Researcher: One phenylalanine, on a helix of a DUF1311 domain-containing protein from Campylobacterota, touches residues from both CDR1 and CDR2 of our starting nanobody. That protein is the target, and its sequence is: MKKFLLLAIVSLAFADMKTSQIVAIDAIIQTYKSRLACLENNEANFCIDKFPLDQRSDTLAKTFAMSFPKAFYASKLQRDIKILEKQKLCFGRAVSEIEAKKCFNQF
The nanobody, numbered sequentially like the target, starts as: QVQLQESGGGLVQAGGSLRLSCAASGITISGSLLAWYRQTPGKQRERIAIIDSEELTGYVDSVKGRFTISRDDAKNTMYLQMNSLIPEDTAVYYCNLLKLGVTGYDEFWGRGTQVTVSS

Folding the sequences together gives this model.
Amino acid sequence: MKKFLLLAIVSLAFADMKTSQIVAIDAIIQTYKSRLACLENNEANFCIDKFPLDQRSDTLAKTFAMSFPKAFYASKLQRDIKILEKQKLCFGRAVSEIEAKKCFNQF
Amino acid sequence: QVQLQESGGGLVQAGGSLRLSCAASGITISGSLLAWYRQTPGKQRERIAIIDSEELTGYVDSVKGRFTISRDDAKNTMYLQMNSLIPEDTAVYYCNLLKLGVTGYDEFWGRGTQVTVSS
Repeated sequence: MKKFLLLAIVSLAFADMKTSQIVAIDAIIQTYKSRLACLENNEANFCIDKFPLDQRSDTLAKTFAMSFPKAFYASKLQRDIKILEKQKLCFGRAVSEIEAKKCFNQF
Repeated sequence: QVQLQESGGGLVQAGGSLRLSCAASGITISGSLLAWYRQTPGKQRERIAIIDSEELTGYVDSVKGRFTISRDDAKNTMYLQMNSLIPEDTAVYYCNLLKLGVTGYDEFWGRGTQVTVSS
């Protein structure tokens, strides 16, 4: 009974951690996809402000967008989405914390 | 230790050509945004050509049609082919590497190579 309860608690904690990471990655992917669609007709700073993530990330994104043509920011977003989709799949397949931690550094 | 090393600069007559190389060590150029900059004395360094990991390129108007940026990720090297050179192209040329992450980037610079175009 105690051993099964301990294993169930550890399993639930790992499942919650995995789900939390996947949800966070998905939120970033959707934000970046929304920015990509916005860029078709708008300037990069407007699209970043319309679809924000957080202050630090958005400041870095605006710095990039000020330094390079709009097409290069769009190309960067497409590349970053591909990386995030691979990370999401990595977390989905992980069956241990050791495997899940590898997903942060693999891509 | 990351190093970017330019080569191929020198003295050339107007109308001539040069090919600049930028060899990277201590970092792979794969997945990076690469650029060539140039600087004349008393002026700010200007970016003249850029190439991303998907080989999207961009040029300033003053070099379009004359300069071609390229990359060879297998050789860890980028290039600038400079044709139809004019005296106004005289400058120190720098290579620049942005190693792009999802949340940020690292920037690296070469030491520069002198290009002098004589009349």
What does the site look like?

Modeller: Everything I describe, structures and outcomes alike, is computed rather than measured. Your phenylalanine is F72, which forms a largely helical, hydrophobic patch with the target's F64, F68 and P69. Nearby are its polar S75, K76 and R79. Each variant is compared with the template, meaning the best design so far.

Researcher: Take D52F and L56M in CDR2, with V102M in CDR3.

Modeller: That variant ranks lower and has no reliable pose. In the template, D52 hydrogen-bonds to the target's S75, L56 rests against A71 and F72, and V102 meets D80 and L84. Phenylalanine cannot make that hydrogen bond, though either methionine could also be responsible.

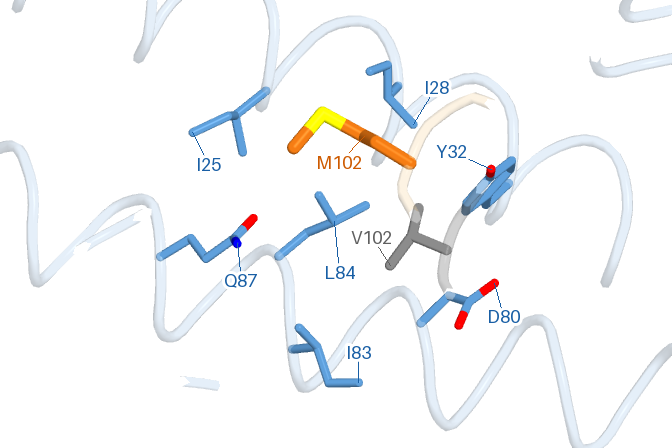
V102M beside target Y32, D80, I83 and L84, with the old side chain gray, the new one orange and target residues blue. Here and below, any dashes link polar atoms that lie close in one sampled model; the discussion ignores those that don't recur across predictions.

Researcher: What about G31A in CDR1, with D52S and Y105H?

Modeller: Lower than the template, with no dependable placement. The backbone of G31 bonds to the target's R79, while Y105 in CDR3 only grazes T63. Serine may be too short to replace D52 against F72 and S75, but the changes cannot be separated.

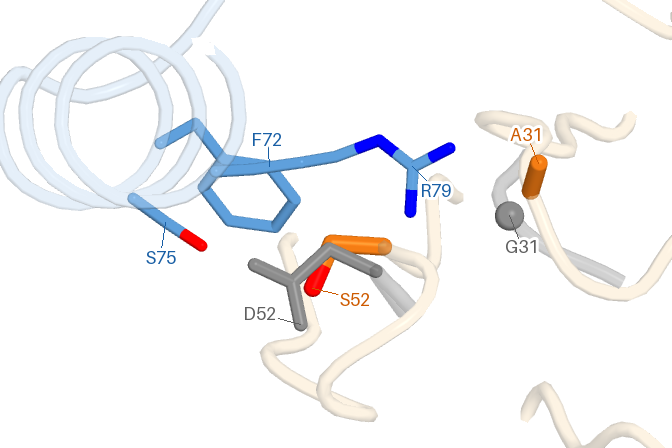
D52S and G31A with target F72, S75 and R79.

Researcher: And D52N with G104D and Y105W in CDR3?

Modeller: This ranks higher and becomes the template. N52 keeps aspartate's contacts with the target's F72 and S75, and D104 only brushes L60, as glycine did. W105 spreads over L60, T63 and F64, where tyrosine hardly made contact. The backbones of binder G101 and V102 also gain hydrogen bonds to K76, and V102 reaches Y32. A broad ring covering hydrophobic surface is a plausible contributor, though this variant does not isolate it.

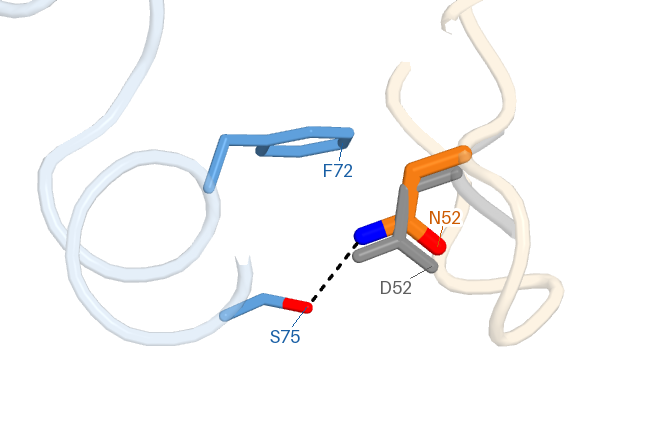
D52N with target F72 and S75.

Researcher: How does I50W in CDR2 fare?

Modeller: It ranks far lower. I50 lies against the target's F72, and with tryptophan no convincing pose emerges. The space beside that ring probably suits a compact hydrophobic side chain.

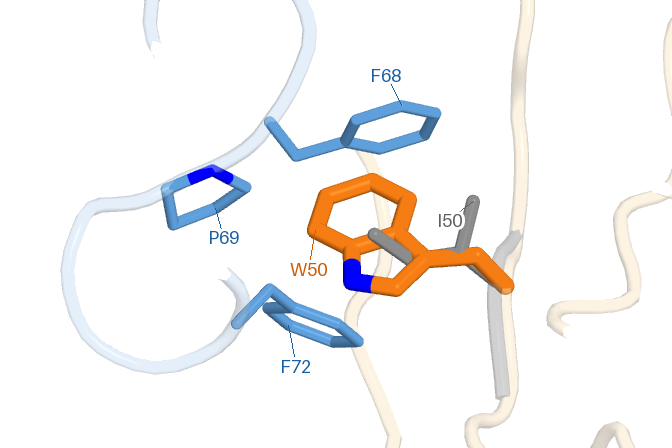
I50W, laid onto the template's pose, with target F68, P69 and F72.

Researcher: What happens with G101D in CDR3?

Modeller: The ranking falls a long way, and the placement becomes uncertain. G101 binds the target's K76 through its backbone. Aspartate might seem a natural partner for lysine, but the loop may need a backbone shape that glycine adopts more easily.

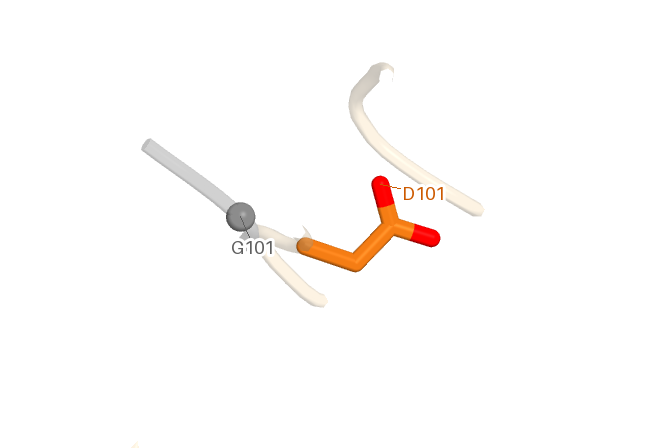
G101D, laid onto the template's pose, with no target residue close enough to draw.

Researcher: Consider T103S, in the same loop.

Modeller: Far lower, without a trustworthy pose. T103 only skims the target's Y32, S57 and L60, so its contacts do not explain such a large effect from losing a methyl group.

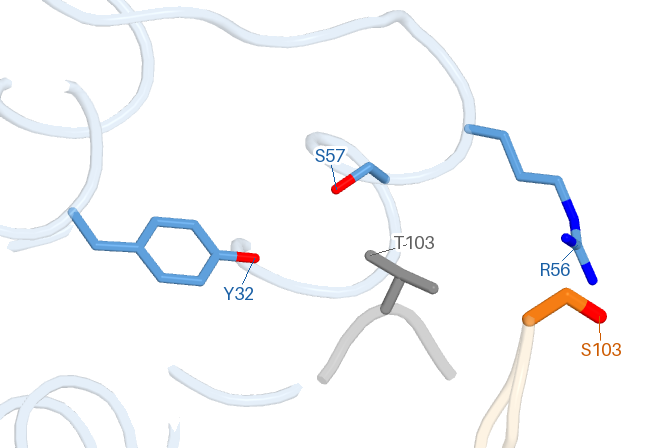
T103S, laid onto the template's pose, with target Y32, R56 and S57.

Researcher: Suppose N52Y, G101W and V102W come together.

Modeller: They rank much lower, and no clear complex is predicted. N52 bonds to the target's S75 and G101 to K76. V102 bonds to Y32 and K76 through its backbone while nestling against Y32, D80 and L84. Large rings could crowd any of these positions.

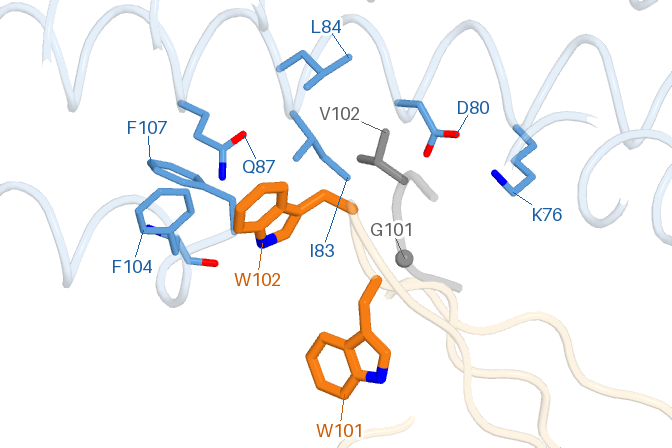
V102W and G101W, laid onto the template's pose, with target K76, D80, I83 and L84.

Researcher: What does S53G in CDR2 do?

Modeller: It ranks higher, so the template now carries it. S53 hardly touched the target's R79, and glycine makes no lasting contact. Elsewhere, binder E54 gains a hydrogen bond to S75, and the L100 backbone gains one to R79. The benefit looks indirect, perhaps because a more flexible loop lets other residues settle.

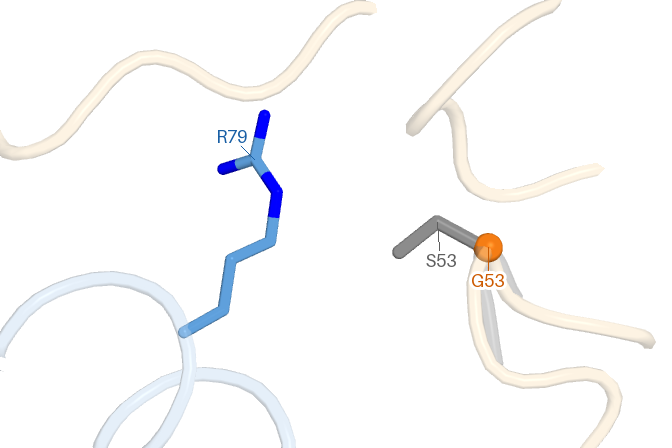
S53G with target R79.

Researcher: And N52R?

Modeller: That drops far below the template and loses any reliable pose. Asparagine lies against the target's F72 while bonding to S75. Arginine is much longer and would bring positive charge near K76 and R79, so both size and charge may count against it.

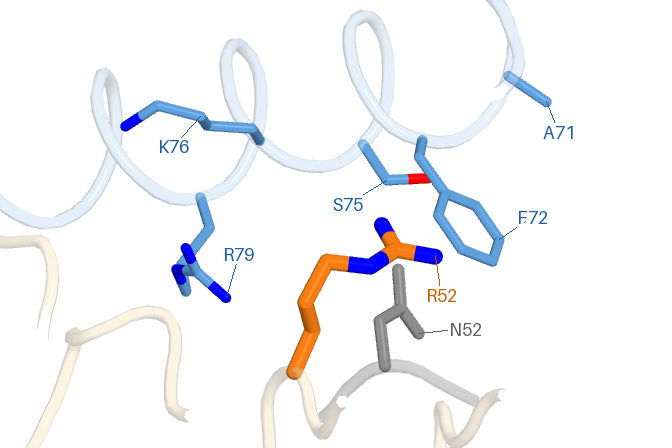
N52R, laid onto the template's pose, with target F72, S75, K76 and R79.

Researcher: How about L33F in CDR1, with L98I and T103L in CDR3?

Modeller: The variant ranks far higher and takes over as template. L33 touched the target's F64, F68 and F72, whereas F33 gives up F68 and extends to S75 and K76. I98 keeps leucine's contact with F68, and L103 settles against S57, where threonine had only glancing contacts nearby.

Binder R47 also gains contact with P69, and L100 with R79. The V102 backbone bonds to Y32 instead of K76, and E54 loses its bond to S75. Fuller hydrophobic packing may explain the gain, but no single change can take the credit.

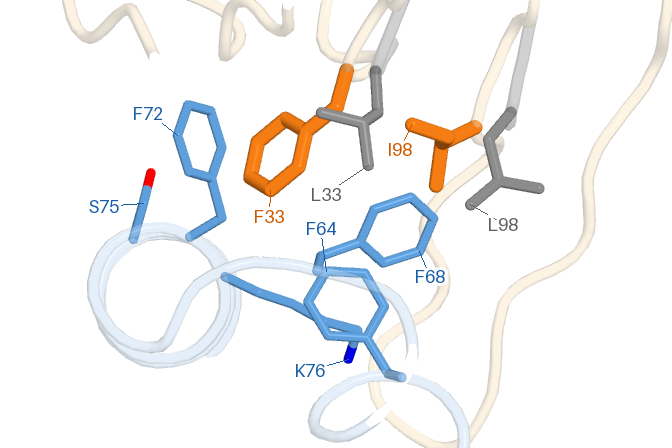
L33F and L98I with target F64, F68, F72, S75 and K76.

Researcher: Where does G101P land?

Modeller: Far lower. Proline keeps the backbone bond to the target's K76, but the loop's other contacts shift. Binder L103 gains contact with Y32 and a backbone bond to D80, D104 forms a salt bridge with R56, and V102 loses its bond to Y32. New contacts need not mean stronger predicted binding. As with aspartate and tryptophan here, I suspect the loop misses glycine's freedom.

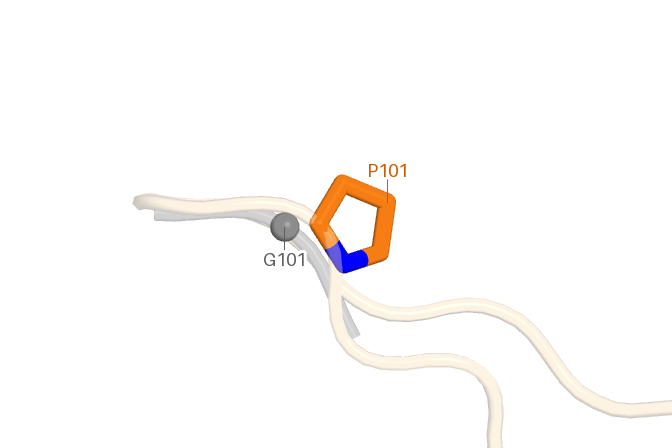
G101P, with no target residue close enough to draw.

Researcher: Take F33L and W105Y, with T57K in CDR2.

Modeller: Together they rank much lower. L33 returns to the target's F68 but leaves S75 and K76. W105 covered L60, T63, F64 and F68 and bonded to the L60 backbone, whereas tyrosine only rests against L60. Binder position 57 just grazes F72 either way.

Binder E54 and V102 regain their bonds to S75 and K76, while R47 loses contact with P69 and L100 its packing against R79. Reduced aromatic coverage seems the likeliest cause, though the lysine is not ruled out.

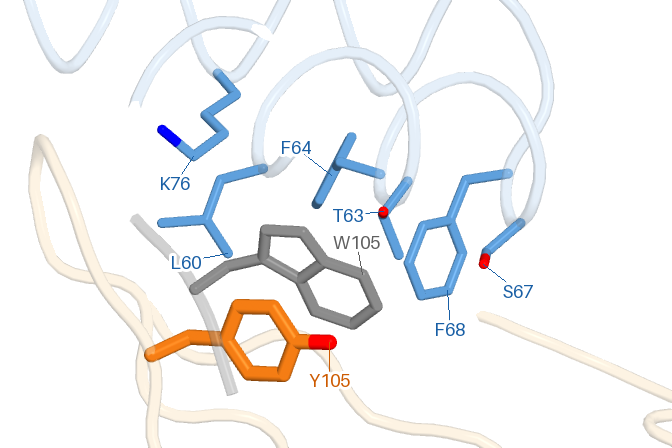
W105Y with target L60, T63, F64 and F68.

Researcher: What about W105S alone?

Modeller: This ranks far lower too. Serine holds no steady contact, so both the packing and the bond to the target's L60 backbone disappear. Binder F33 shifts from S75 and K76 to F68, I50 replaces R47 against P69, and V102 gains contact with Y32. This single change supports the idea that tryptophan anchors the patch, with a reach that serine and tyrosine lack.

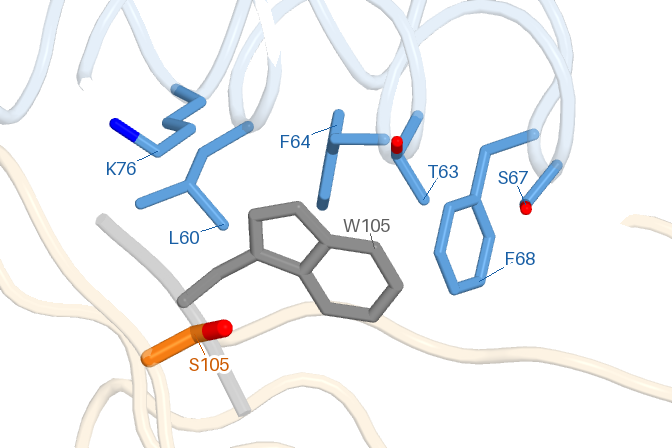
W105S with target L60, T63, F64 and F68.

Researcher: And the combination N52F, I98V and L103I?

Modeller: It falls far down the ranking, with no credible pose. Phenylalanine cannot supply N52's bond to the target's S75, valine shortens the side chain meeting F68, and isoleucine reshapes the one meeting S57. Any of these could matter.

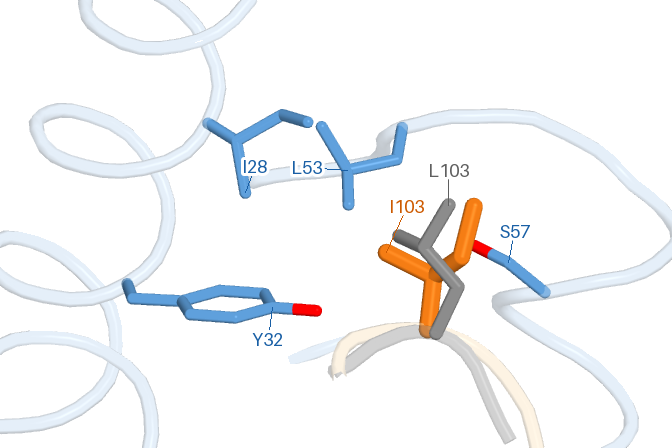
L103I with target I28, Y32, L53 and S57.

Researcher: How do L100H, L103D and W105H do in CDR3?

Modeller: They rank far lower, and the model cannot place the nanobody with confidence. L100 lay against the target's F64, K76 and R79, L103 against S57, and W105 across the L60 patch. All become more polar, which probably suits this largely hydrophobic surface poorly.

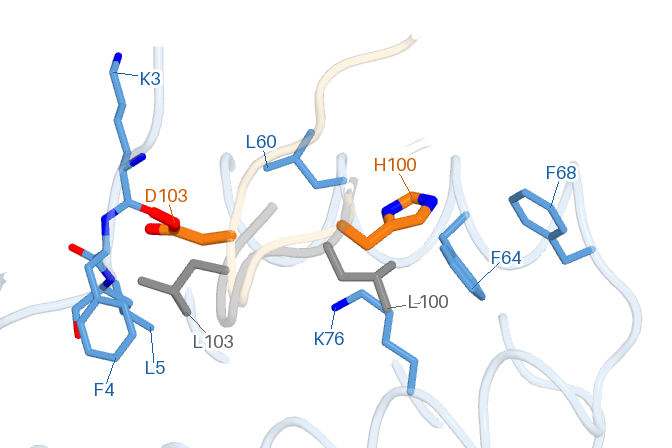
L100H and L103D with target L60, F64, F68 and K76.

Researcher: What does N52F do by itself?

Modeller: Its rank is far lower, and its pose is unresolved. A ring might be expected to pair with the target's F72, but it sacrifices the bond to S75. Since serine, tyrosine and arginine also appear only in lower-ranking variants, I infer that this position needs polarity at about the reach of asparagine or aspartate.

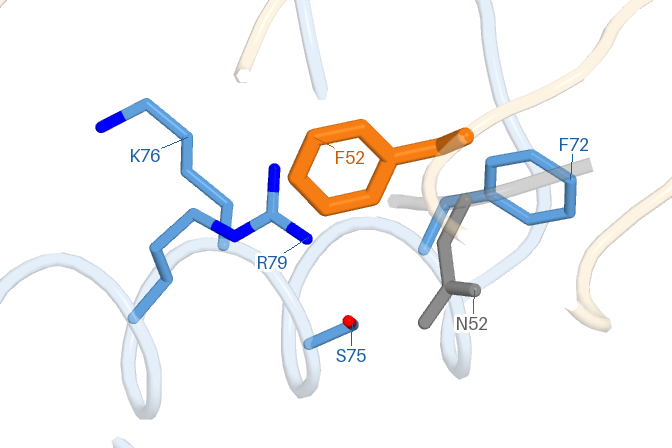
N52F with target F72, S75, K76 and R79.

Researcher: And L103V?

Modeller: Much lower, although valine still touches the target's S57. Binder F33 loses S75 and K76, and R47 loses F68, while the V102 backbone regains its bond to K76. The local contact does not explain the drop. Leucine's shape may help seat the whole nanobody.

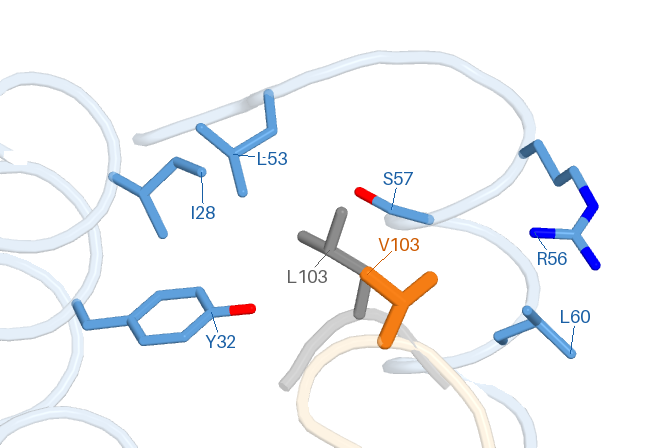
L103V with target Y32, R56, S57 and L60.

Researcher: Which design is best overall?

Modeller: The one carrying L33F, D52N, S53G, L98I, T103L, G104D and Y105W. It ranks far higher than the start and has a confidently predicted interface. Its sequence is: QVQLQESGGGLVQAGGSLRLSCAASGITISGSFLAWYRQTPGKQRERIAIINGEELTGYVDSVKGRFTISRDDAKNTMYLQMNSLIPEDTAVYYCNLIKLGVLDWDEFWGRGTQVTVSS

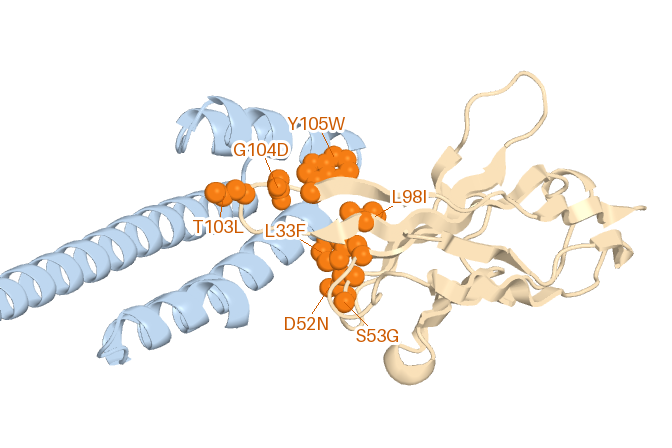
The whole final complex, with the target pale blue, the binder pale orange and side chains that differ from the start as orange spheres.

Researcher: So what does this target want from a binder?

Modeller: The predictions favor broad hydrophobic coverage of its phenylalanines. Binder W105 spans the target's L60, T63, F64 and F68, and F33 bridges F64 and F72. Around them sit aliphatic I50, L56, I98 and L100, while framework R47 lies against F68 and P69 and bonds to the S67 backbone. The support for F33, L56, I98 and L100 comes only from contacts and combined changes.

They also favor asparagine at binder position 52 to meet the target's S75, and glycine at 53 and 101. The backbones of binder L100, G101 and V102 bond to the target's R79, K76 and Y32, respectively, with V102 also against D80 and L84, and leucine is preferred at 103, beside S57. The changes to avoid, by these predictions, are bulky side chains at binder positions 50 and 52, replacing G101, and shrinking the side chains at 103 and 105.